Designing a Minibinder for a Roadblock/LAMTOR2 Domain

The binder covers a surface where a helix, several strands and neighbouring loops meet, mixing small or nonpolar side chains with acidic ones. This surface belongs to a Roadblock/LAMTOR2 domain-containing protein from Paraburkholderia.

Target sequence: MTDDHNLAGDRAEQVPESLQTLAAYLERSLDAATSVVMMRHTTEVCTVYLGDPEGSREDLKQIGAISASLANGVLESTSSGVNLMQIRGQAYRFARSFTQVDGMAAVVFSTE

Starting binder, a helical protein of 78 residues: MNREEVEEYAKRLFESYREKLKRELREKAPSLSEREIERIVKHWAYLFKLYLRKSGAKTREAVKRLLKEFLREFLARV

Structure prediction before any mutation:
């Protein structure tokens, strides 16, 4: 029977903005054959880079910035370690890890 | 070997498997275009670098063993 009072269609069509944002960055990291690195420079803004966080520092290239709220949404919707999920009908497999870049905390996403 | 030497050796070793790997991808996933296969192979080379960092490999023998394990695991996902 239907979920009695839940609209099943709503569940199938809703993708959080945070996951849509992550998917876009993951696609860019696949094209560049590297990782997505997110670093919170302020309480309000998280800067997004492409590159190897343990490689040459000049190889980290800023590709965007997102609100701290949107970044928190990404963290709430993902797990440390390997994540398997579909976002807009595309399957993504990626590892989320934590590191430091020049002493600043960074979250790293690497598609697998 | 130090990290730089390990990663340089790993890059050369991975490159030596590139054509075989492309062939296996074509066979397992015939719907992939050549461009998509190149994208996958390039990205797996990067992922192998990260894989080696986690393992702490320091010898050519360890790198060879880990590449075989890496490729077996990743090809199984295709």
């Amino acid at each position: 029977m239907t979920d009695d009072h839940n609209l099943a269609g709503d569940r199938a069509e809703q993708v959080p903005e945070s996951l849509q944002t992550l998917a876009a960055y993951l696609e860019r990291s696949l094209d560049a054959a590297t990782s997505v690195v997110m670093m919170r420079h302020t309480t309000e803004v998280c800067t997004v880079y492409l590159g190897d966080p343990e490689g040459s520092r000049e190889d980290l290239k800023q590709i965007g910035a997102i609100s701290a709220s949107l970044a928190n949404g990404v963290l709430e919707s993902t797990s440390s370690g390997v994540n398997l999920m579909q976002i807009r009908g595309q399957a993504y497999r990626f590892a989320r890890s934590f590191t430091q870049v020049d002493g600043m905390a960074a979250v790293v996403f690497s598609t697998e | 070997m130090n990290r730089e030497e390990v990663e340089e050796y790993a890059k050369r070793l991975f490159e030596s498997y590139r054509e075989k790997l492309k062939r296996e991808l074509r066979e397992k996933a015939p719907s992939l275009s050549e461009r998509e296969i190149e994208r996958i192979v390039k990205h797996w080379a990067y992922l192998f670098k990260l894989y080696l960092r986690k393992s702490g490999a320091k010898t050519r023998e360890a790198v060879k063993r880990l590449l075989k394990e890496f490729l077996r695991e990743f090809l199984a996902r295709v």

At the start, the binder's second helix makes most of the contacts, lying against target Leu30, Ala33, Thr34, Ser35, Thr111 and Glu112. Basic binder residues pair with target Glu27, Asp31, Asp52 and Glu54.

Structures and outcomes alike are computed rather than measured, with each effect drawn from comparing predicted interfaces. Each trial makes one replacement in the parent sequence, meaning the best binder so far, and is judged against it.

Trial 1 changes Leu47 to Asn. This second-helix leucine rests against target Thr111 and Glu112. Does the replacement do anything to predicted binding at all?

Result: Yes, it is predicted to strengthen it, and Asn47 enters the parent sequence. The asparagine forms a hydrogen bond to the backbone of target Thr111, which a short amide may be well placed to reach.

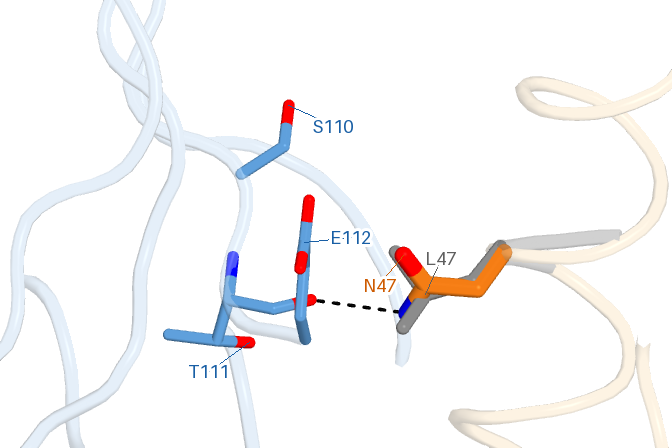
Leu47 to Asn, with the old side chain gray, the new one orange, and target Ser110, Thr111 and Glu112 blue. These views use one predicted model apiece and draw its polar contacts as dashes; the text follows the consensus of the predictions, so the two can differ.

Trial 2 changes Arg23 to Glu in the first helix, where the arginine has no lasting contact with the target. Does this leave predicted binding unchanged?

Result: No, predicted binding goes up, and Glu23 is carried forward. The glutamate makes no lasting contact either, so the contacts do not explain the gain.

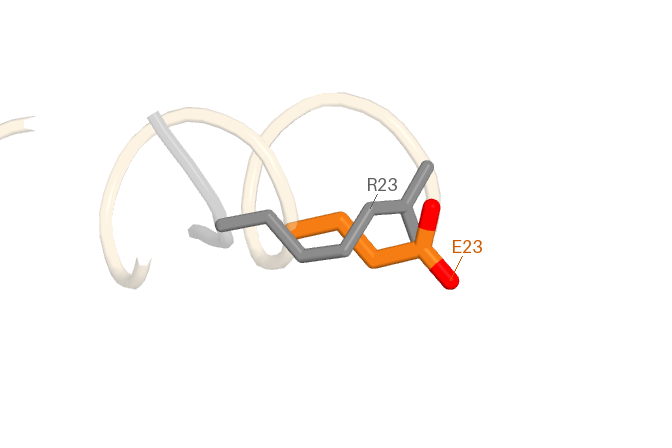
Arg23 to Glu, with no target residue near enough to be drawn.

Trial 3 changes His43 to Leu in the second helix. The histidine touches target Leu30 and Thr111 and hydrogen-bonds to both the backbone and side chain of that threonine. What is your best estimate: is binding strengthened, weakened or preserved?

Result: Roughly preserved, by the computed estimate, and the parent sequence stays as it is. The leucine touches only target Leu30. Its nonpolar contact may make up for the lost hydrogen bonds.

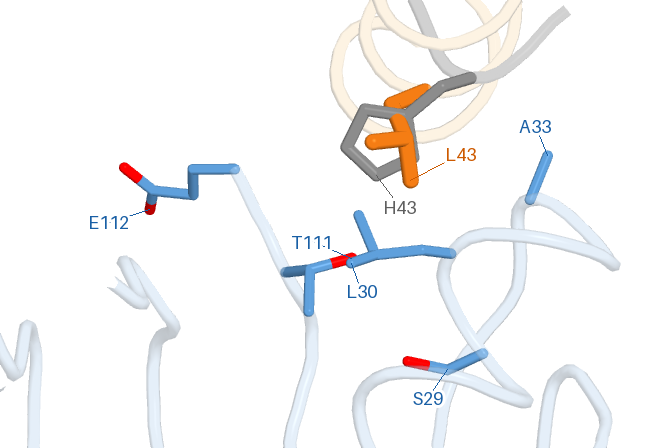
His43 to Leu, beside target Leu30, Ala33 and Thr111.

Trial 4 changes Arg39 to Pro. From the second helix, the arginine forms a salt bridge with target Asp31. Is this variant predicted to be a stronger binder?

Result: No, it is predicted to be far weaker, and Arg39 stays. The variant cannot be placed reliably on the target. Proline removes the charge and tends to disrupt helices, and either effect could be responsible.

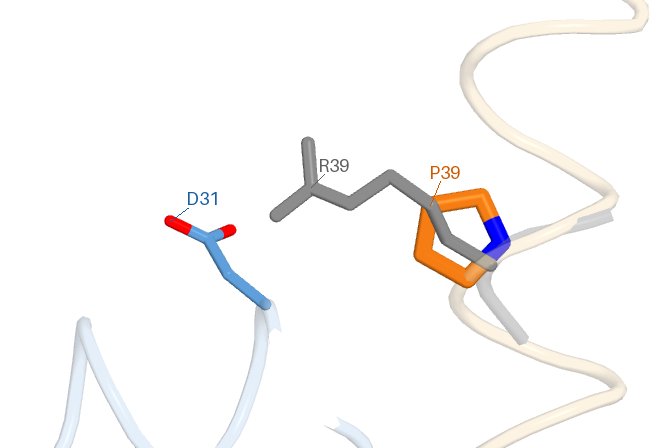
Arg39 to Pro, laid onto the parent's pose near target Asp31.

Trial 5 changes Tyr46 to Arg. This second-helix tyrosine lies across target Ala33, Thr34, Ser35 and Asp52, with a hydrogen bond to that serine. Does the replacement affect modelled binding at all?

Result: Yes, it greatly weakens modelled binding and is dropped. No dependable bound arrangement emerges. Arginine might seem a partner for target Asp52, but it probably cannot cover this patch as the aromatic ring does.

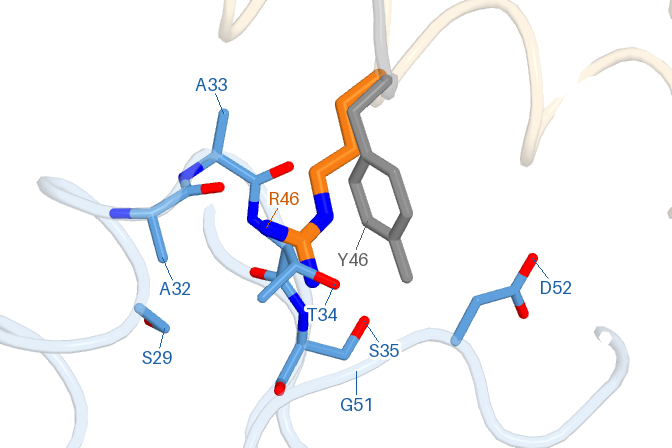
Arg in place of Tyr46, overlaid on the parent's pose with target Ala33, Thr34, Ser35 and Asp52.

Trial 6 changes His43 to Met. The histidine sits against target Leu30 and Thr111, hydrogen-bonded to the latter. Does computed binding stay unchanged?

Result: No, computed binding goes up, and Met43 joins Glu23 and Asn47 in the parent sequence. Methionine contacts target Leu30, Ala33 and Thr111, while binder Arg39 gains a salt bridge with target Glu27 and a contact with target Leu30. A flexible, unbranched nonpolar chain seems to fit this space more fully than histidine or leucine.

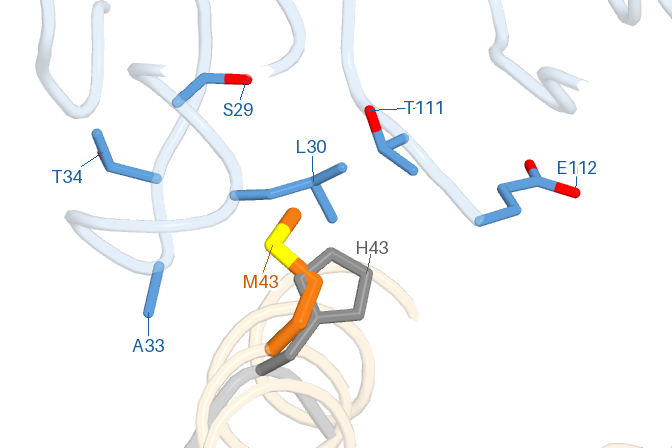
His43 to Met, among target Leu30, Ala33, Thr34 and Thr111.

Trial 7 changes Tyr46 to Thr. The tyrosine covers target Ala33 through Ser35 and Asp52, hydrogen-bonding to the serine. Would you estimate that threonine strengthens, weakens or preserves binding?

Result: Weakens it greatly, by this prediction, so Tyr46 stays. The model finds no convincing placement for the binder. Threonine has a hydroxyl too, but probably holds it too near the helix to substitute.

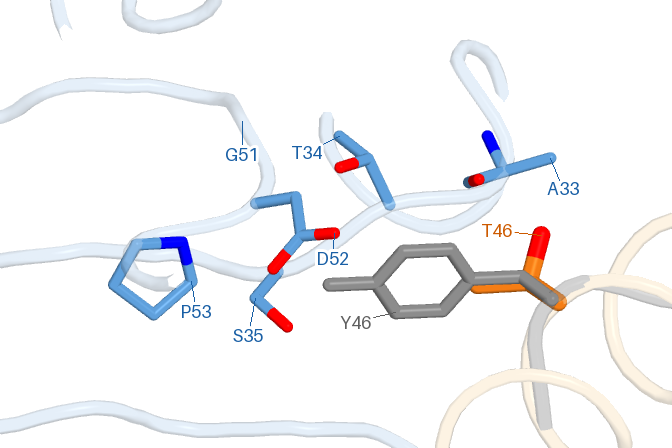
Tyr46 to Thr, laid onto the parent's pose beside target Ala33, Thr34, Ser35 and Asp52.

Trial 8 changes Tyr46 to Leu, putting an aliphatic side chain where the ring meets target Ala33, Thr34, Ser35 and Asp52. Is the leucine variant a stronger binder in the model?

Result: No, it is modelled as much weaker and is set aside. Its position on the target is uncertain. Nonpolar bulk alone appears insufficient without the tyrosine's flat shape or hydrogen bond.

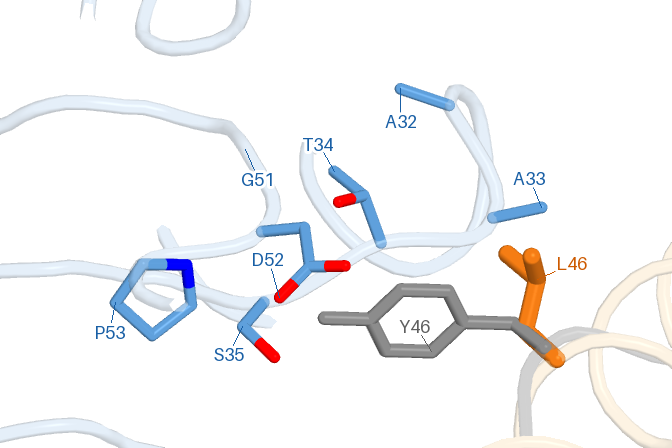
Tyr46 to Leu, overlaid on the parent's pose with target Ala33, Thr34, Ser35 and Asp52.

Trial 9 changes Phe74 to Arg in the third helix, where the phenylalanine leans on target Glu112. Does this do anything to predicted binding?

Result: Not really, it is predicted to be about neutral, and the parent sequence keeps Phe74. The arginine also leans on target Glu112, while binder Arg77 loses its salt bridge to that residue. The contact at position 74 apparently does not require a ring.

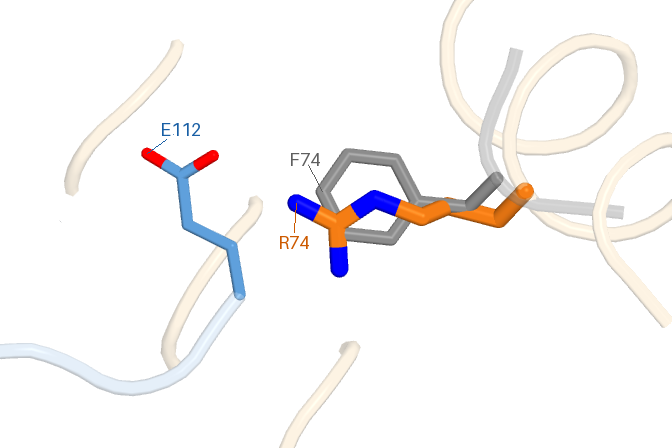
Phe74 to Arg, next to target Glu112.

Trial 10 changes Met43 to Asp. The methionine nestles against target Leu30, Ala33 and Thr111. Does aspartate leave expected binding unchanged?

Result: No, expected binding goes down sharply, and Met43 remains. There is no trustworthy complex to inspect. A short, charged side chain would probably shed water at considerable cost against this largely nonpolar patch.

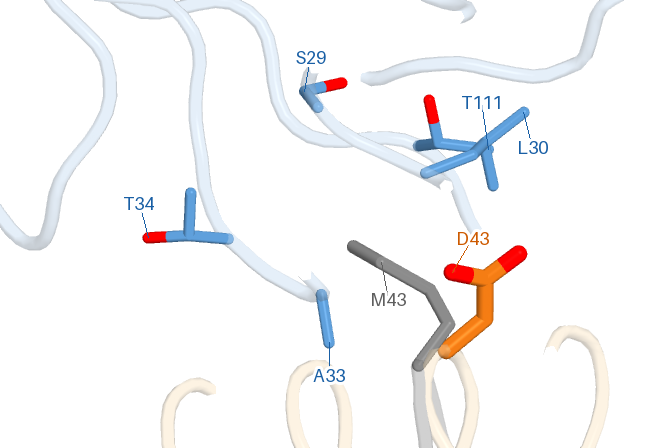
Met43 to Asp, laid onto the parent's pose near target Leu30, Ala33 and Thr111.

Trial 11 changes Tyr46 to Ile. The tyrosine spans target Ala33 through Ser35 and reaches target Asp52. What would you estimate for binding: stronger, weaker or preserved?

Result: Far weaker, by the computed estimate, and the replacement is discarded. The prediction settles on no clear binding arrangement. Like leucine, isoleucine offers neither ring nor hydroxyl, which may account for the loss.

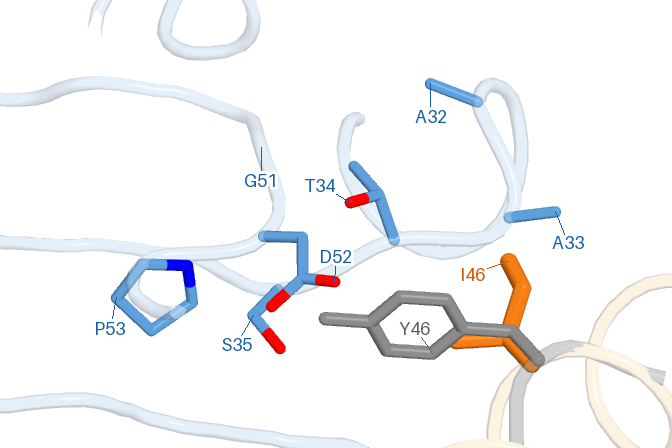
Tyr46 to Ile, superimposed on the parent's pose with target Ala33, Thr34, Ser35 and Asp52.

Trial 12 changes Tyr46 to Ser. Besides touching target Ala33, Thr34 and Asp52, the tyrosine hydrogen-bonds to target Ser35. Is the serine variant expected to bind more strongly?

Result: No, it is expected to bind far more weakly, so Tyr46 is retained. How the variant would sit is unresolved. As with threonine, a small hydroxyl-bearing residue probably leaves most of the patch uncovered.

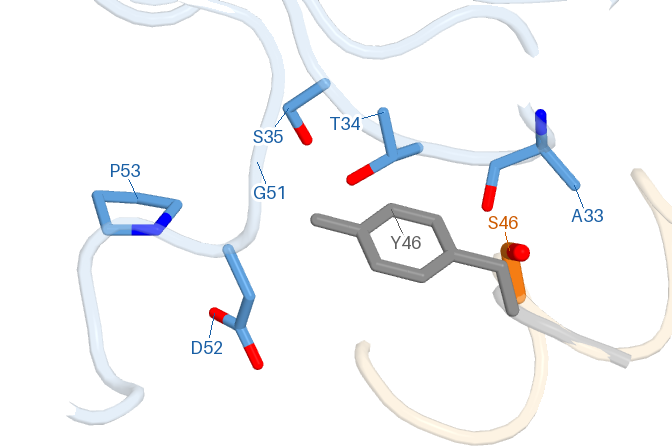
Tyr46 to Ser, laid onto the parent's pose by target Ala33, Thr34, Ser35 and Asp52.

Trial 13 changes Leu50 to Tyr. This second-helix leucine only grazes target Ser110. Does the replacement matter to predicted binding at all?

Result: Yes, it weakens predicted binding severely, and Leu50 stays. The binder can no longer be positioned with confidence. So light a contact does not explain the loss, though the larger ring might crowd the interface or disturb the binder's own helices.

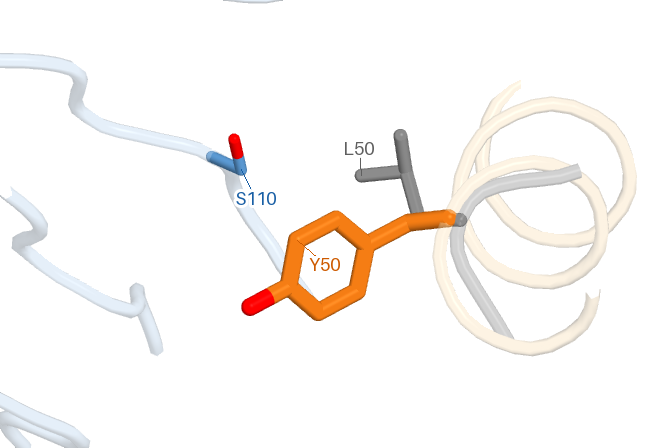
Leu50 to Tyr, overlaid on the parent's pose near target Ser110.

Trial 14 changes Tyr46 to Arg, this time in a parent sequence carrying Met43. The tyrosine still contacts target Ala33, Thr34, Ser35 and Asp52. In this setting, is modelled binding left unchanged?

Result: No, modelled binding falls steeply, and the replacement is again dropped. No reliable complex is predicted. The improved fit at binder position 43 apparently cannot compensate for losing the tyrosine.

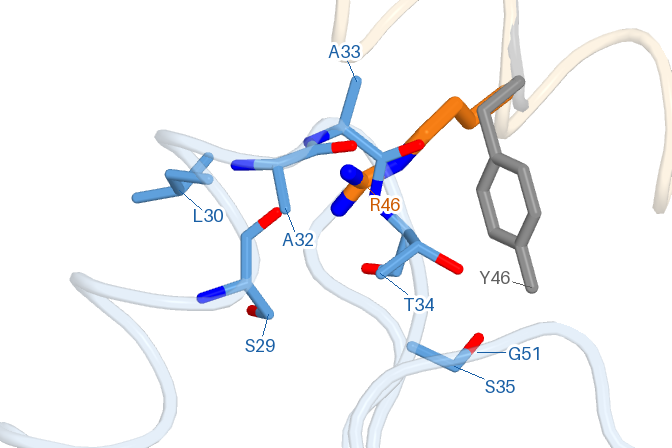
Tyr46 to Arg, laid onto the parent's pose with target Leu30, Ala33, Thr34 and Ser35.

Trial 15 changes Met43 to Arg, exchanging one long side chain for another where methionine meets target Leu30, Ala33 and Thr111. Could you estimate whether this strengthens, weakens or preserves binding?

Result: Weakens it greatly, by this prediction, and Met43 is kept. The arginine touches only target Leu30, and binder Arg39 loses its salt bridge to target Glu27 and its contact with target Leu30. Leucine made the same lone contact yet matched histidine, so arginine's charge or size probably adds a penalty.

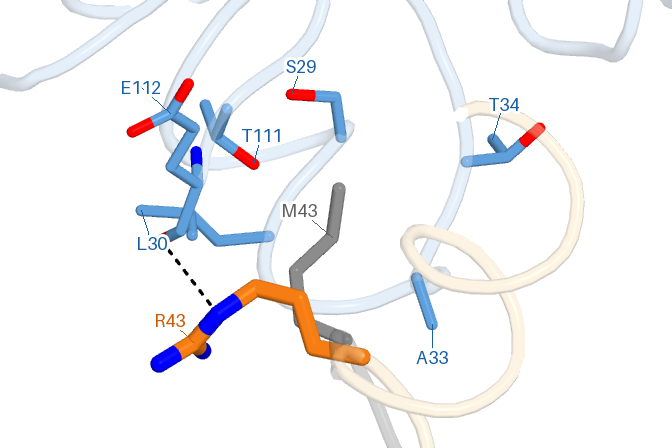
Met43 to Arg, beside target Leu30, Ala33, Thr111 and Glu112.

Trial 16 changes Arg77 to Asp in the third helix. The arginine forms a salt bridge with target Glu112 and also presses against target Arg93, a like charge. Is the aspartate variant predicted to be a stronger binder?

Result: No, it is predicted to be much weaker, and Arg77 stays. The aspartate holds no steady contact. Binder Tyr46 loses touch with target Asp52, and binder Phe74 with target Glu112, although binder Arg35 gains a salt bridge to target Asp31. Aspartate may be too short to pair with target Arg93 and may be repelled by target Glu112.

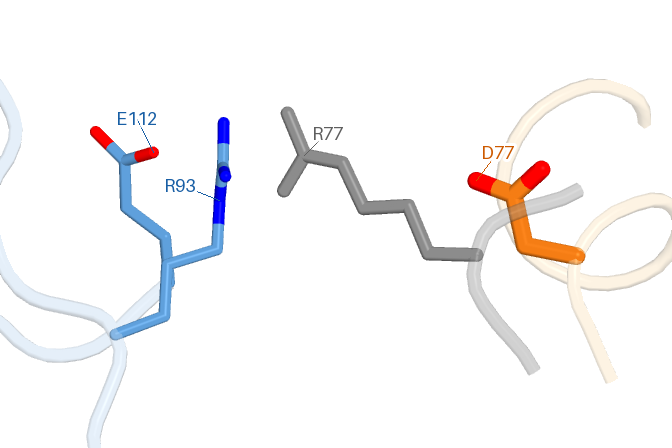
Arg77 to Asp, with target Arg93 and Glu112.

Trial 17 changes Lys42 to Ile. This second-helix lysine just brushes target Ala33. Does the replacement have any effect on computed binding?

Result: Yes, it greatly weakens computed binding, so Lys42 remains. The isoleucine rests against target Ala33, and the contacts do not explain the decline. Losing a positive charge near an acidic surface is one possible cause.

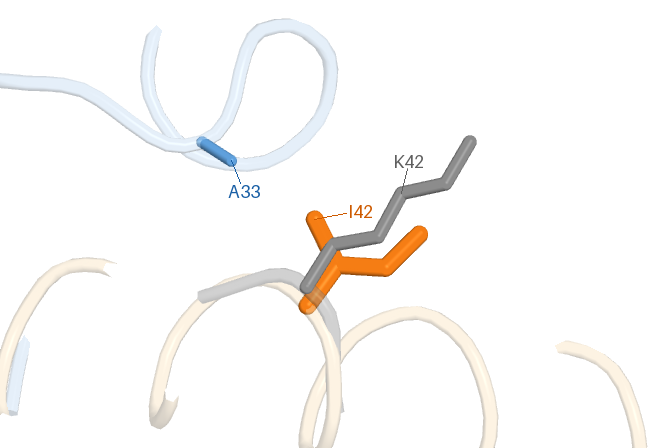
Lys42 to Ile, next to target Ala33.

Trial 18 changes Asn47 to Gln, lengthening the side chain that hydrogen-bonds to the backbone of target Thr111. Does this leave predicted binding unchanged?

Result: No, predicted binding goes far down, and Asn47 is retained. Glutamine keeps the hydrogen bond, but binder Phe74 loses its contact with target Glu112. Accommodating the extra length may shift the neighbouring interface.

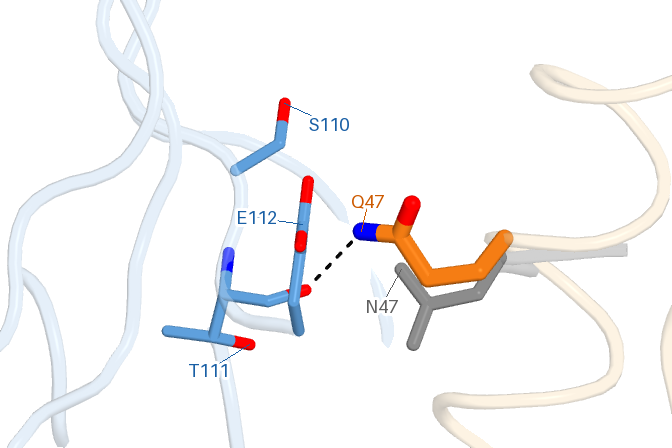
Asn47 to Gln, beside target Ser110, Thr111 and Glu112.

The best design overall comes from trial 6 and combines Arg23 to Glu, His43 to Met and Leu47 to Asn. It is predicted to bind far better than the starting design, and its interface is modelled with confidence.

Final sequence: MNREEVEEYAKRLFESYREKLKEELREKAPSLSEREIERIVKMWAYNFKLYLRKSGAKTREAVKRLLKEFLREFLARV

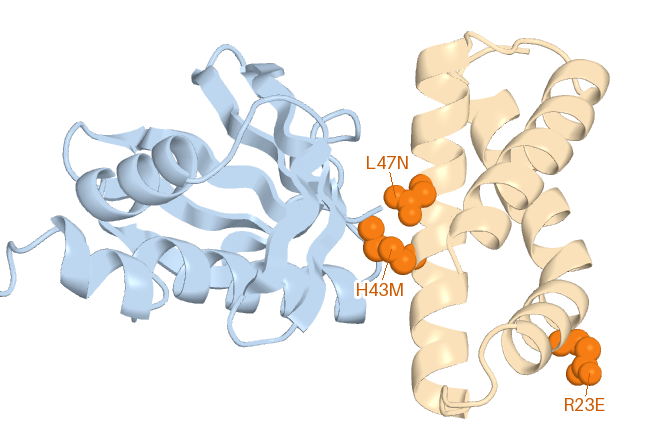
The final complex, with the target pale blue, the binder pale orange, and the replaced side chains Glu23, Met43 and Asn47 as orange spheres.

What, then, does this target want? The predictions favor an interface carried by binder positions 43, 46 and 47. Position 43 does best with flexible, nonpolar methionine against target Leu30, Ala33 and Thr111. Position 46 calls for tyrosine, lying over target Ala33 through Ser35 and hydrogen-bonding to the serine, although no other aromatic residue was tried. Position 47 favors the short amide of asparagine, bonded to the backbone of target Thr111.

Around this centre, the favored design meets acidic target residues with basic ones. Binder Arg39 pairs with target Glu27 and Asp31, and binder Arg77 with target Glu112. Binder Lys49 and Arg53 pair with target Asp52, and binder Arg3 with target Glu54, though these pairings were not tested. Binder position 74 accepts phenylalanine or arginine, and Glu23 helps for reasons the contacts do not reveal.

In the binder, the predictions argue against charge at 43, small, aliphatic or basic residues at 46, a longer amide at 47, proline at 39 and aspartate at 77. They also disfavor isoleucine at 42 and tyrosine at 50, a reminder that a residue with little target contact is not necessarily free to change.